Edits to a minibinder against an Acetobacteraceae DUF3465 protein

The target was the DUF3465 domain-containing protein from Acetobacteraceae bacterium.

Target sequence: MAVEMPANCDNSAFLKEEASNAQNYFQRRAPDMPVHICGEVTRTFPAKKTRSGRHFYFLLNIVPHKAIRIVVNLDEMQNHRPYIRVGDRVEVQGRYYYDNPHSQGVDWTHHGTSQKWGWPGFVAVNGQKFD

Starting binder sequence: QDEFDYYFYDIDFNPYAYLPYYFAYLRRNGRSPRDRRLLRAFLEFARSRLFYEFLRRQFERRLEYGEERSADEVRRQAERDFSRAFERFRRERQ

In silico complex, binder last:
């Protein structure tokens, strides 16, 4: 079965997948999923250095009262890190992961692919794309 | 602290949302899903400090893996971490 990255922002497709994960606790076989979402930044956090690289992340509100963690791997970004502030309008393509209700989000928000992940991502901030 | 606590306290806690970890534990240990004493122990564990720390570790470990780990690898490690934490809880609470 083919899984495709949505060509345009499709918050409804994301919310359907998230709701399925939240409600289907006996069937936790959802692989990581390509998603394309957009919304408003409600919170940012300081960048962190980890053994896998430097990460910046923020919360993106895609519907009222629902914010999703967006992860930016700064070591994978071409040229420049996005400058993101609360209130910015952001569009994201990336890899939705769901580990458990308290560990889910979107990463792989940059150009590039791997053997295990075939969809490049990006972050667009107020219409300006970073990947 | 502040990143995970912000996330953790922002949503209602539901221990039944973590049953997949408990069922993986049952399968790994050959335990019956009809063992009500064990289920009660899991529900008590879900309210404990050890479970909070397990969840915090999964949240933090996600960033440590970076982008190279598959969903399966992340899940298998989380199931191992769960088993260790739950067994520790059971030993301390016998």
């Amino acid at each position: 079965m083919a899984v495709e990255m949505p060509a345009n922002c499709d918050n409804s497709a994301f919310l359907k997948e998230e709701a399925s994960n939240a409600q289907n606790y006996f069937q936790r076989r959802a692989p990581d999923m390509p998603v394309h979402i957009c919304g408003e930044v409600t919170r940012t956090f300081p960048a962190k250095k980890t053994r896998s690289g430097r990460h910046f992340y923020f919360l993106l509100n895609i519907v009222p009262h629902k914010a999703i963690r967006i992860v930016v791997n700064l070591d994978e970004m071409q040229n420049h890190r996005p400058y993101i502030r609360v209130g910015d309008r952001v569009e994201v393509q990336g890899r939705y992961y769901y580990d458990n209700p308290h560990s889910q989000g979107v990463d792989w928000t940059h150009h590039g692919t791997s053997q295990k992940w075939g969809w490049p991502g990006f972050v667009a901030v107020n219409g300006q794309k970073f990947d | 602290q502040d990143e995970f606590d912000y996330y953790f306290y922002d949503i209602d806690f539901n221990p039944y949302a973590y049953l997949p970890y408990y069922f993986a534990y049952l399968r790994r240990n050959g335990r019956s899903p009809r063992d009500r004493r064990l289920l009660r122990a899991f529900l008590e564990f879900a309210r404990s400090r050890l479970f909070y720390e397990f969840l915090r570790r999964q949240f933090e470990r996600r960033l440590e893996y970076g982008e190279e780990r598959s969903a399966d690898e992340v899940r298998r490690q989380a199931e191992r971490d769960f088993s260790r934490a739950f067994e520790r809880f059971r030993r301390e609470r016998q």

All structures and binding effects described here were computed, and none was measured.

Mutant 1. With Tyr6Lys and Arg69Glu made in the starting binder, recognition of the target was predicted to deteriorate. Tyr6, in helix 1, had rested against target Arg43, Phe45 and Leu59, whereas lysine found no steady partner. The loop edit removed a positive charge near target Arg51 but added no contact. The loss of the ring may have outweighed any relief of repulsion. Neither edit was kept.

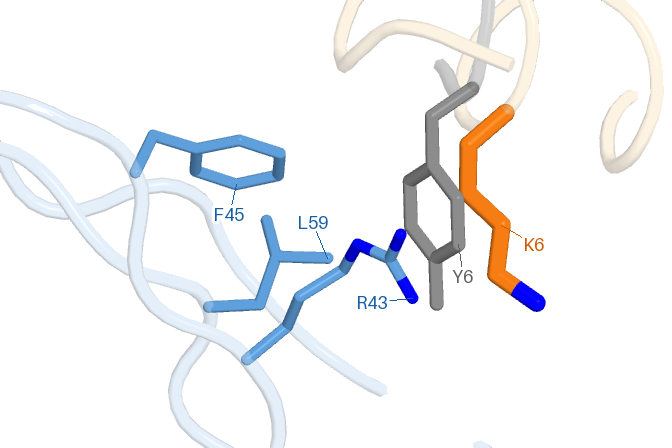
Tyr6Lys, with the old side chain in gray, the new one in orange, and target Arg43, Phe45 and Leu59 in blue. Throughout, dashed lines are the polar contacts of just the one model drawn; the discussion ignores those that don't recur across predictions.

Mutant 2. The starting binder was altered by Glu3Gln and Leu19Phe, and its predicted grip on the target tightened. In helix 1, Gln3 stayed against target Phe45 and Tyr57 but lost the hydrogen bond to Tyr57. In helix 2, Phe19 settled against target Phe26, which leucine had only grazed. Elsewhere, binder Glu64 gained contacts with target Thr50 and Arg51. The aromatic pairing plausibly helped, though neither edit was tested alone. Both were carried forward.

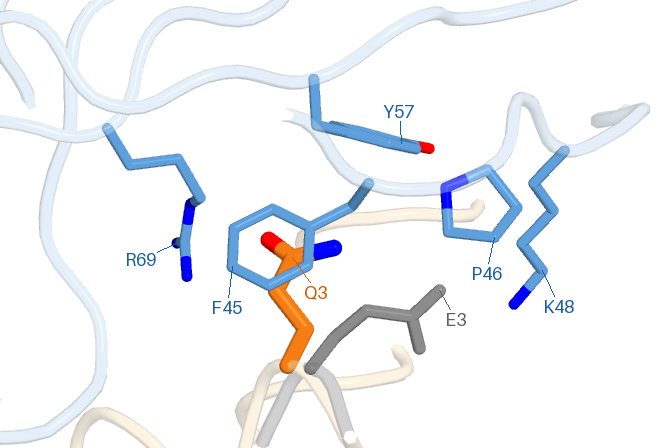
Glu3Gln with target Phe45, Tyr57 and Arg69.

Mutant 3. Phe59Gln greatly weakened predicted binding relative to the best design so far. Phe59, in helix 4, had lain against target Arg69. Glutamine kept that contact and added a backbone hydrogen bond, but the binder shifted: its Tyr6 left target Arg43 and Leu59, and its Phe8 left target His102. The ring may therefore have helped seat the binder as a whole. Phe59 stayed.

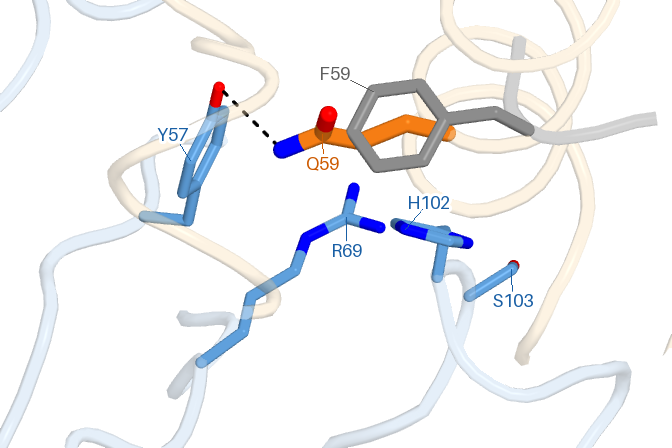
Phe59Gln with target Tyr57, Arg69, His102 and Ser103.

Mutant 4. For Ile11Tyr with Glu67Ile, the computed effect was strongly unfavorable for binding. Loop residue Ile11 had touched target His102, and tyrosine held no lasting contact. Glu67, in helix 4, had hydrogen bonded to target His110 and the backbone of Trp108. Isoleucine leaned on target Arg95 and Trp108, but its hydrocarbon side chain could not form those bonds. Either loss could have mattered, and both edits were dropped.

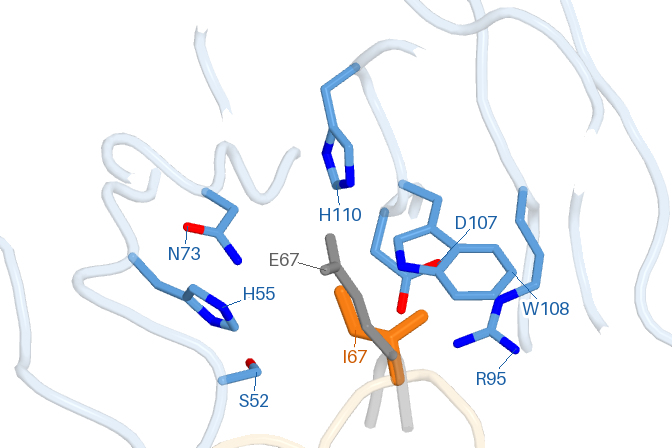
Glu67Ile with target Arg95, Asp107, Trp108 and His110.

Mutant 5. The mutant carrying Phe59His and Glu64Asn, both in helix 4, was expected to bind more weakly than the best design so far. His59 exchanged the ring's close fit against target Arg69 for a hydrogen bond. Glu64 had contacted target Thr50 and Arg51 and bonded to the Arg51 backbone, while the shorter asparagine scarcely reached them. Looser contact at either site may have been responsible. Neither edit was retained.

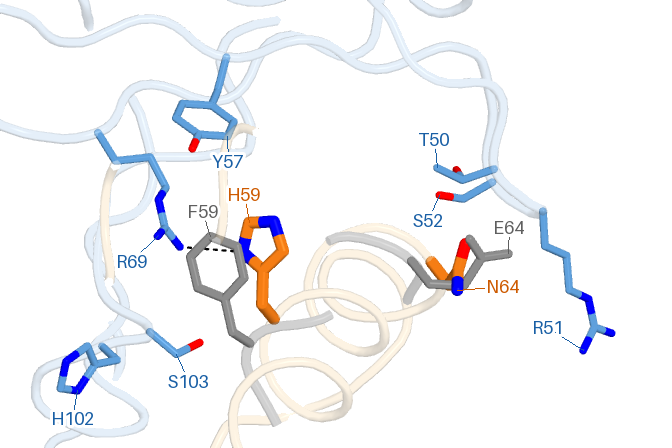
Glu64Asn and Phe59His with target Thr50, Arg51, Ser52 and Arg69.

Mutant 6. The predicted binding verdict on Tyr6Phe was much worse. Without its hydroxyl, the helix 1 ring lost its hold on target Arg43 and Leu59, and binder Gln3 came away from target Phe45 and Tyr57. This single edit suggested that an aromatic ring alone was insufficient here, although no hydrogen bond from the hydroxyl had appeared to explain why. Tyr6 stayed.

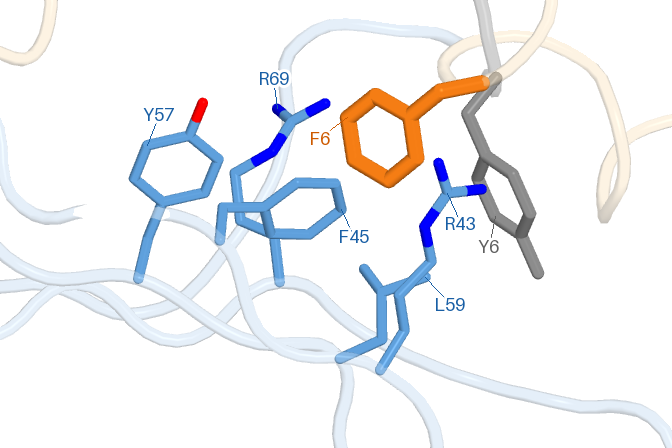
Tyr6Phe with target Arg43, Phe45, Tyr57 and Leu59.

Mutant 7. With Phe59Trp and Glu60Asp made in helix 4, recognition of the target was predicted to deteriorate. Trp59 still lay against target Arg69 and added a backbone hydrogen bond, while either acid at position 60 only brushed target Lys48. Further along, binder Glu64 lost its bond to the target Arg51 backbone, and binder Tyr65 left that arginine. The bulkier ring may have displaced this stretch, though its effect was not isolated. Both edits were discarded.

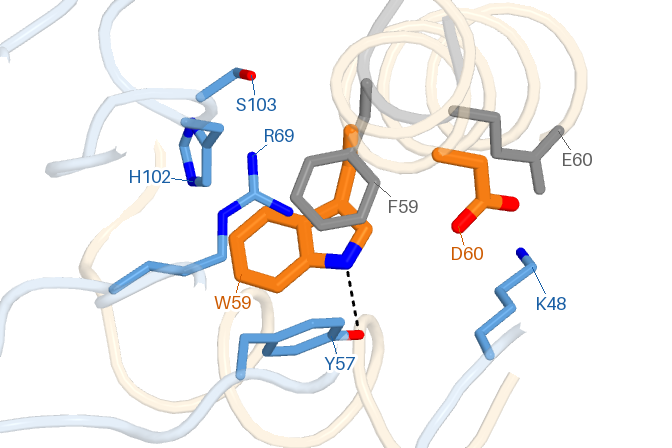
Phe59Trp and Glu60Asp with target Lys48, Tyr57 and Arg69.

Mutant 8. The binder was altered by Tyr65Gly, and its modelled grip loosened sharply. The helix 4 tyrosine had rested on target Arg51, which glycine hardly reached. Binder Glu67 also lost its hydrogen bond to the target Trp108 backbone. Removing the ring probably cost useful surface against the arginine, and glycine's flexibility may have unsettled the helix. Tyr65 stayed.

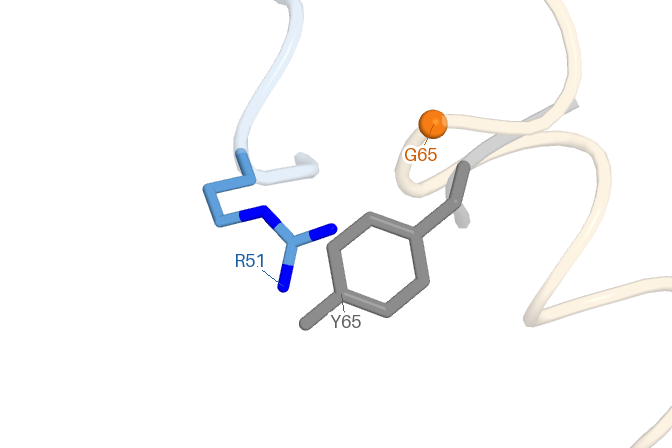
Tyr65Gly with target Arg51.

Mutant 9. Leu63Glu with Glu67Asp, both in helix 4, weakened predicted binding. Glu63 kept leucine's contact with target Tyr57, hydrogen bonded to it, and formed salt bridges with target Lys48 and Arg69. Asp67, one carbon shorter than glutamate, lost the bonds to target Trp108 and His110. Lost reach at position 67 may have outweighed the new bridges, or a charge at position 63 may have been costly to remove from water. Neither edit was kept.

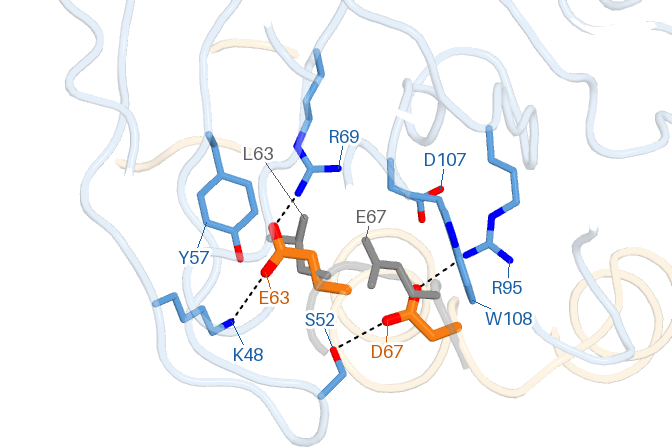
Glu67Asp and Leu63Glu with target Lys48, Tyr57, Arg69, Arg95 and Trp108.

Mutant 10. For Phe4Leu, the computed effect was strongly unfavorable for binding. Phe4, in helix 1, had only grazed target His102, and leucine had no stable contact. Yet the binder moved, taking its Gln3 off target Phe45 and Tyr57 and its Tyr6 off target Arg43. The slight direct contact did not explain so large an effect; the ring may instead have supported the placement of helix 1. Phe4 stayed.

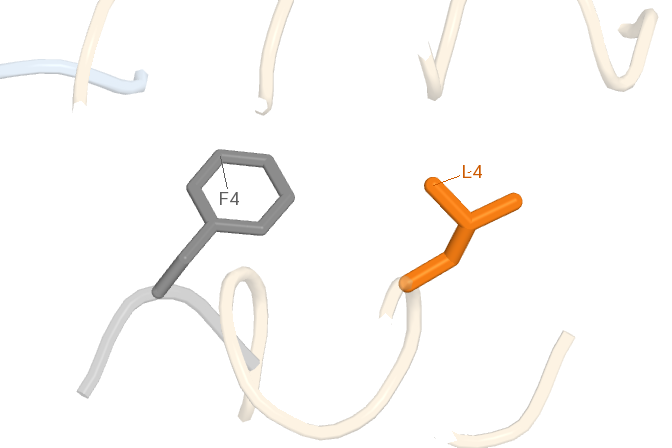
Phe4Leu, with the old binder laid onto the new pose and no target residue near enough to draw.

Mutant 11. The mutant carrying Tyr6Lys and Arg27Asn was expected to bind more weakly than the best design so far. Lys6 still touched target Arg43, now with like charges side by side, and lost target Leu59. In helix 2, Asn27 removed a positive charge near target Arg28 but made no steady contact. The earlier position 6 mutants pointed to the missing tyrosine as the likelier cause. Both edits were dropped.

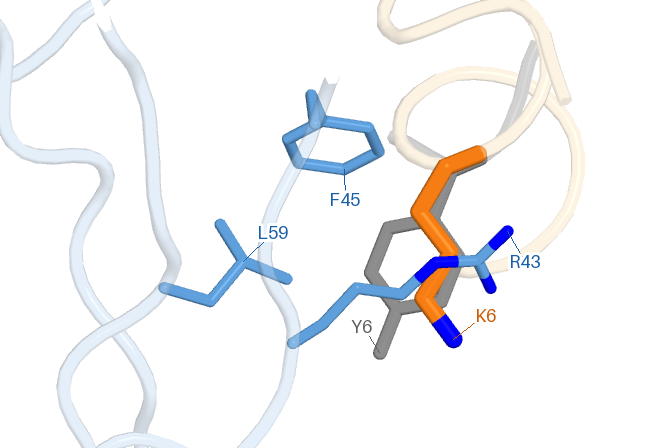
Tyr6Lys with target Arg43, Phe45 and Leu59.

Mutant 12. The predicted binding verdict on Glu79Val was worse. This helix 5 position traded a salt bridge with target Arg28 for nonpolar contact with target Phe26. Binder Tyr21, Ala24 and Arg75 also gathered against Phe26, while binder Glu64 lost target Thr50 and its bond to Arg51. The added contact apparently did not repay those losses. Glu79 stayed.

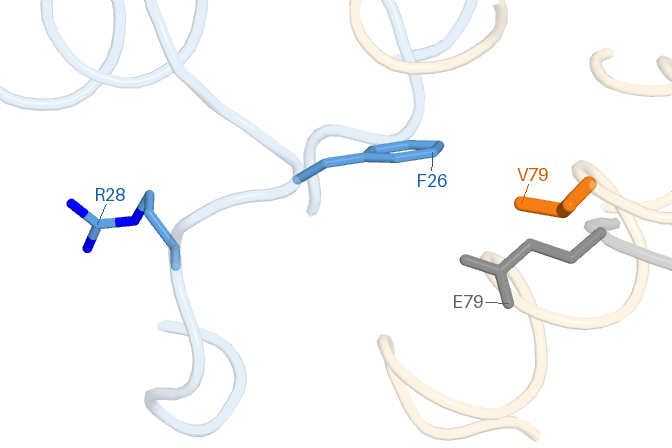
Glu79Val with target Phe26 and Arg28.

Mutant 13. With Tyr7Leu made in helix 1, recognition of the target was predicted to deteriorate greatly. Tyrosine had only skimmed target His102, and leucine skimmed target Arg69 and His102, so direct contacts explained little. However, binder Gln3 lost target Phe45 and Tyr57, and binder Tyr6 lost target Arg43. As at position 4, the ring seemed to help hold its neighbors in place. The edit was discarded.

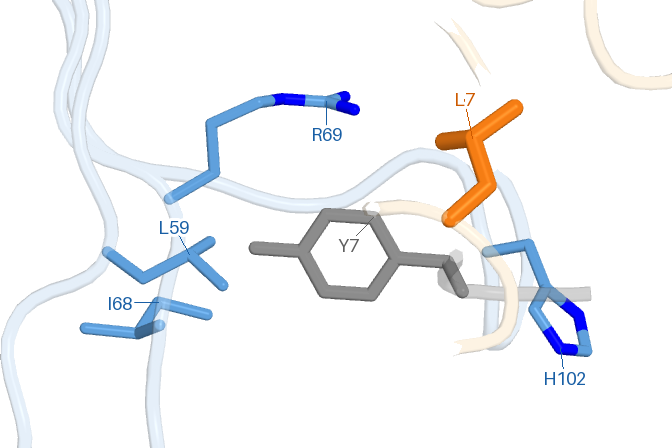
Tyr7Leu with target Leu59, Ile68, Arg69 and His102.

Mutant 14. The binder was altered by Gln1Tyr and Phe4Ser, and its predicted grip became far looser. Gln1, at the start of the chain, had hydrogen bonded to target Arg43, and Phe4 had lightly touched target His102. Neither replacement held a contact, and binder Gln3 and Tyr6 lost target Phe45 and Leu59, respectively. This fitted a supporting role for Phe4, though the lost bond might also have counted. Neither edit was retained.

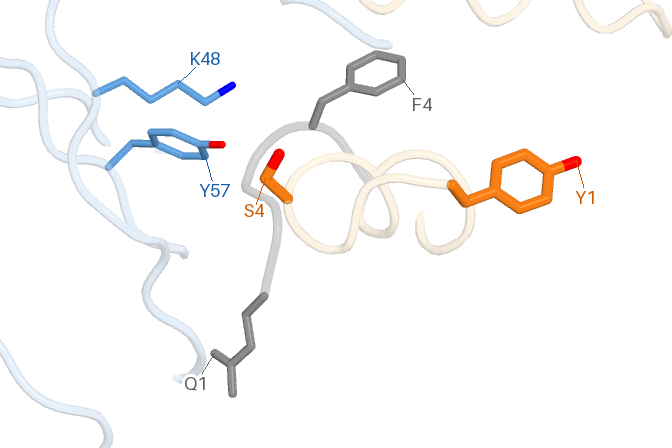
Gln1Tyr and Phe4Ser with target Lys48 and Tyr57, the old binder laid onto the new pose.

Mutant 15. Ala71Asn strengthened predicted binding. In helix 5, alanine had scarcely reached target Asp32. Asparagine fitted against target Ala30, Pro31, Asp32 and Tyr97, hydrogen bonding to Asp32 and the backbones of Pro31 and Tyr96. Neighboring binder Asp72 gained a backbone bond to target Ala30. A compact amide, able to both donate and accept hydrogen bonds, appeared well suited to this exposed backbone. The mutant became the best design so far.

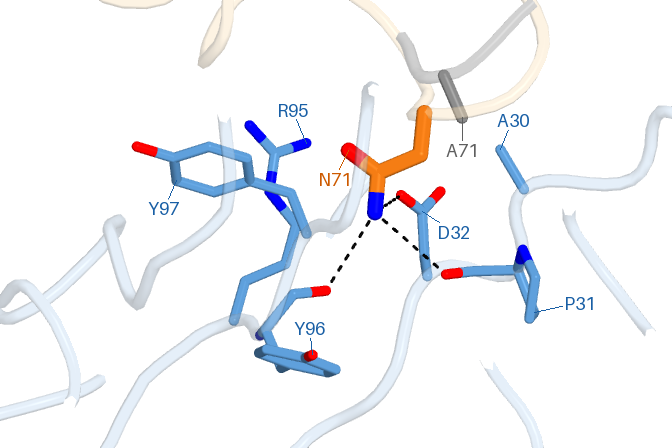
Ala71Asn with target Ala30, Pro31, Asp32, Tyr96 and Tyr97.

Mutant 16. For Gln1Asp with Val74Arg, the computed effect was strongly unfavorable for binding. Position 1 had no steady partner before or after. In helix 5, arginine, like valine, only brushed target Asp99 and formed no salt bridge. Binder Ala17 and Arg69 lost backbone bonds to target Tyr25 and Arg95, respectively, but contacts at the edited sites did not explain the result. Both edits were dropped.

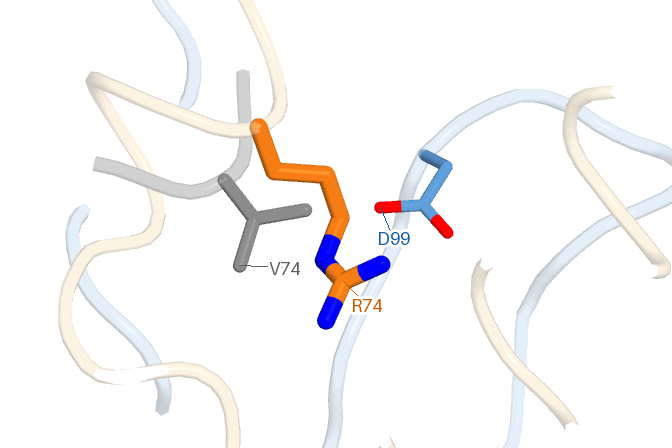
Val74Arg with target Asp99.

Mutant 17. The mutant carrying Arg69Gln and Asn71Arg was expected to bind more weakly than the best design so far. In the binder's loop, Gln69 lost the backbone bond to target Arg95. Arg71 still touched target Pro31 and Asp32 but made none of asparagine's hydrogen bonds. Fit seemed to matter more here than a charge opposite to Asp32, although the two edits were not separated. Neither was kept.

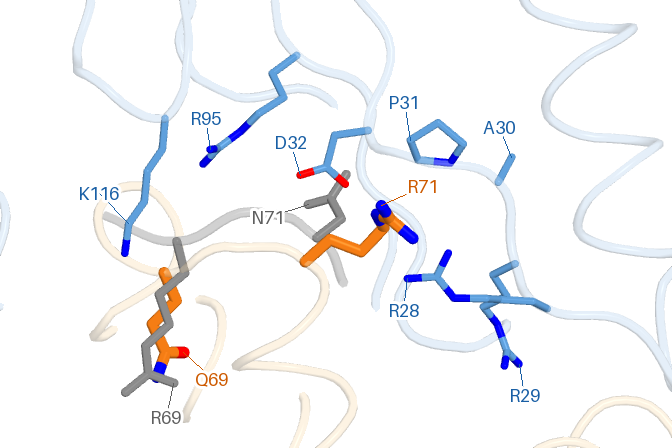
Asn71Arg and Arg69Gln with target Ala30, Pro31, Asp32 and Arg95.

Mutant 18. The predicted binding verdict on Val74Asn with Arg75Trp, both in helix 5, was worse. Position 74 remained at the fringe of target Asp99. Trp75 lay against target Tyr25 and Arg28 as arginine had, but lacked its hydrogen bond to the Tyr25 backbone. Binder Asn71 also lost target Ala30 and its bond to Pro31. These losses may have accounted for the decline, and both edits were discarded.

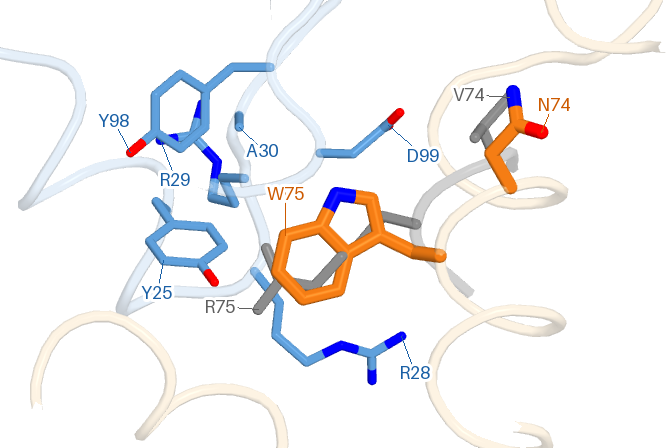
Arg75Trp and Val74Asn with target Tyr25, Arg28, Ala30 and Asp99.

Mutant 19. With Gln3Glu and Leu63Gln made, recognition of the target was predicted to improve. The restored Glu3 stayed against target Phe45 and Tyr57 and turned a hydrogen bond with target Arg69 into a salt bridge. In helix 4, Gln63 kept target Tyr57, gave up target Val71 and a backbone bond to Ser52, and hydrogen bonded to the same arginine. An acid and a neutral amide plausibly suited its positive charge, though neither could be credited alone. Both were kept.

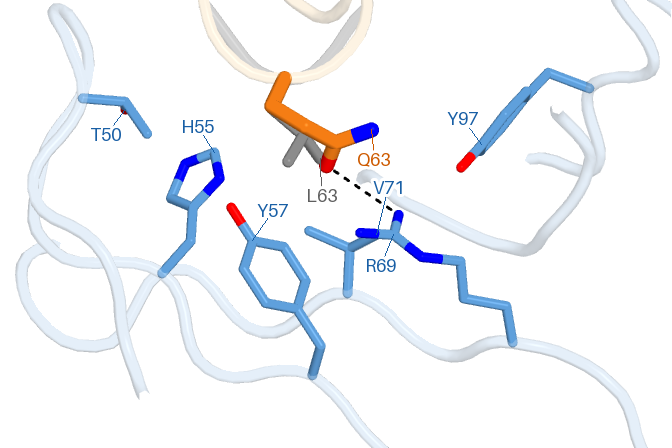
Leu63Gln with target Tyr57, Arg69 and Val71.

Mutant 19 was the best design overall, differing from the start by Leu19Phe, Leu63Gln and Ala71Asn. It was predicted to bind far better than the starting binder, and its interface was modelled with confidence.

Final binder sequence: QDEFDYYFYDIDFNPYAYFPYYFAYLRRNGRSPRDRRLLRAFLEFARSRLFYEFLRRQFERRQEYGEERSNDEVRRQAERDFSRAFERFRRERQ

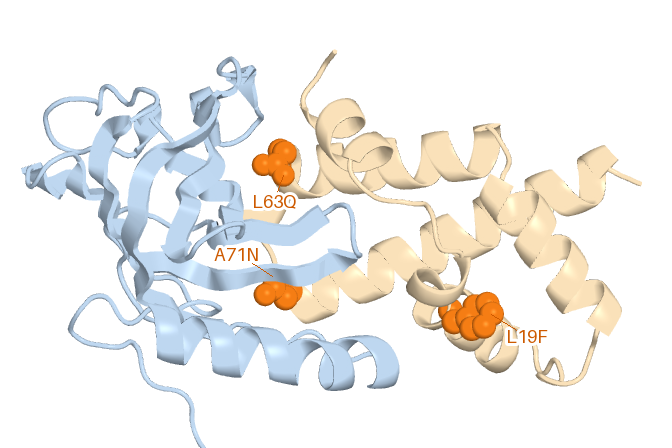
The whole final complex, with the target in pale blue, the binder in pale orange, and side chains that differ from the start as orange spheres.

The predictions favored aromatic side chains in binder helix 1: tyrosine specifically at position 6, against target Arg43, Phe45 and Leu59, supported by Phe4 and Tyr7. In helix 4 they favored Phe59 and Tyr65, against target Arg69 and Arg51, respectively. Binder Phe8, Ile11 and Tyr18 met target His102 but were never tested singly. Phe19 arrived in a favorable pair of edits, yet held no steady contact in the final complex.

At polar sites, the predictions favored side chains of suitable reach. The clearest gain was binder Asn71, bonded to target Asp32 and nearby backbone. Also favored were binder Glu64 at the target Arg51 backbone, Glu67 at target Trp108 and His110, Arg75 at the target Tyr25 backbone, Glu79 at target Arg28, and Glu3 with Gln63 at target Arg69. Apart from Asn71 and Glu79, these preferences rested on paired edits.

The predictions disfavored replacing the rings at binder positions 4, 6, 7, 59 and 65, even those with little direct contact. They also went against mutants that shortened the helix 4 glutamates or traded hydrogen bonds and salt bridges at positions 67, 75 and 79 for nonpolar contact.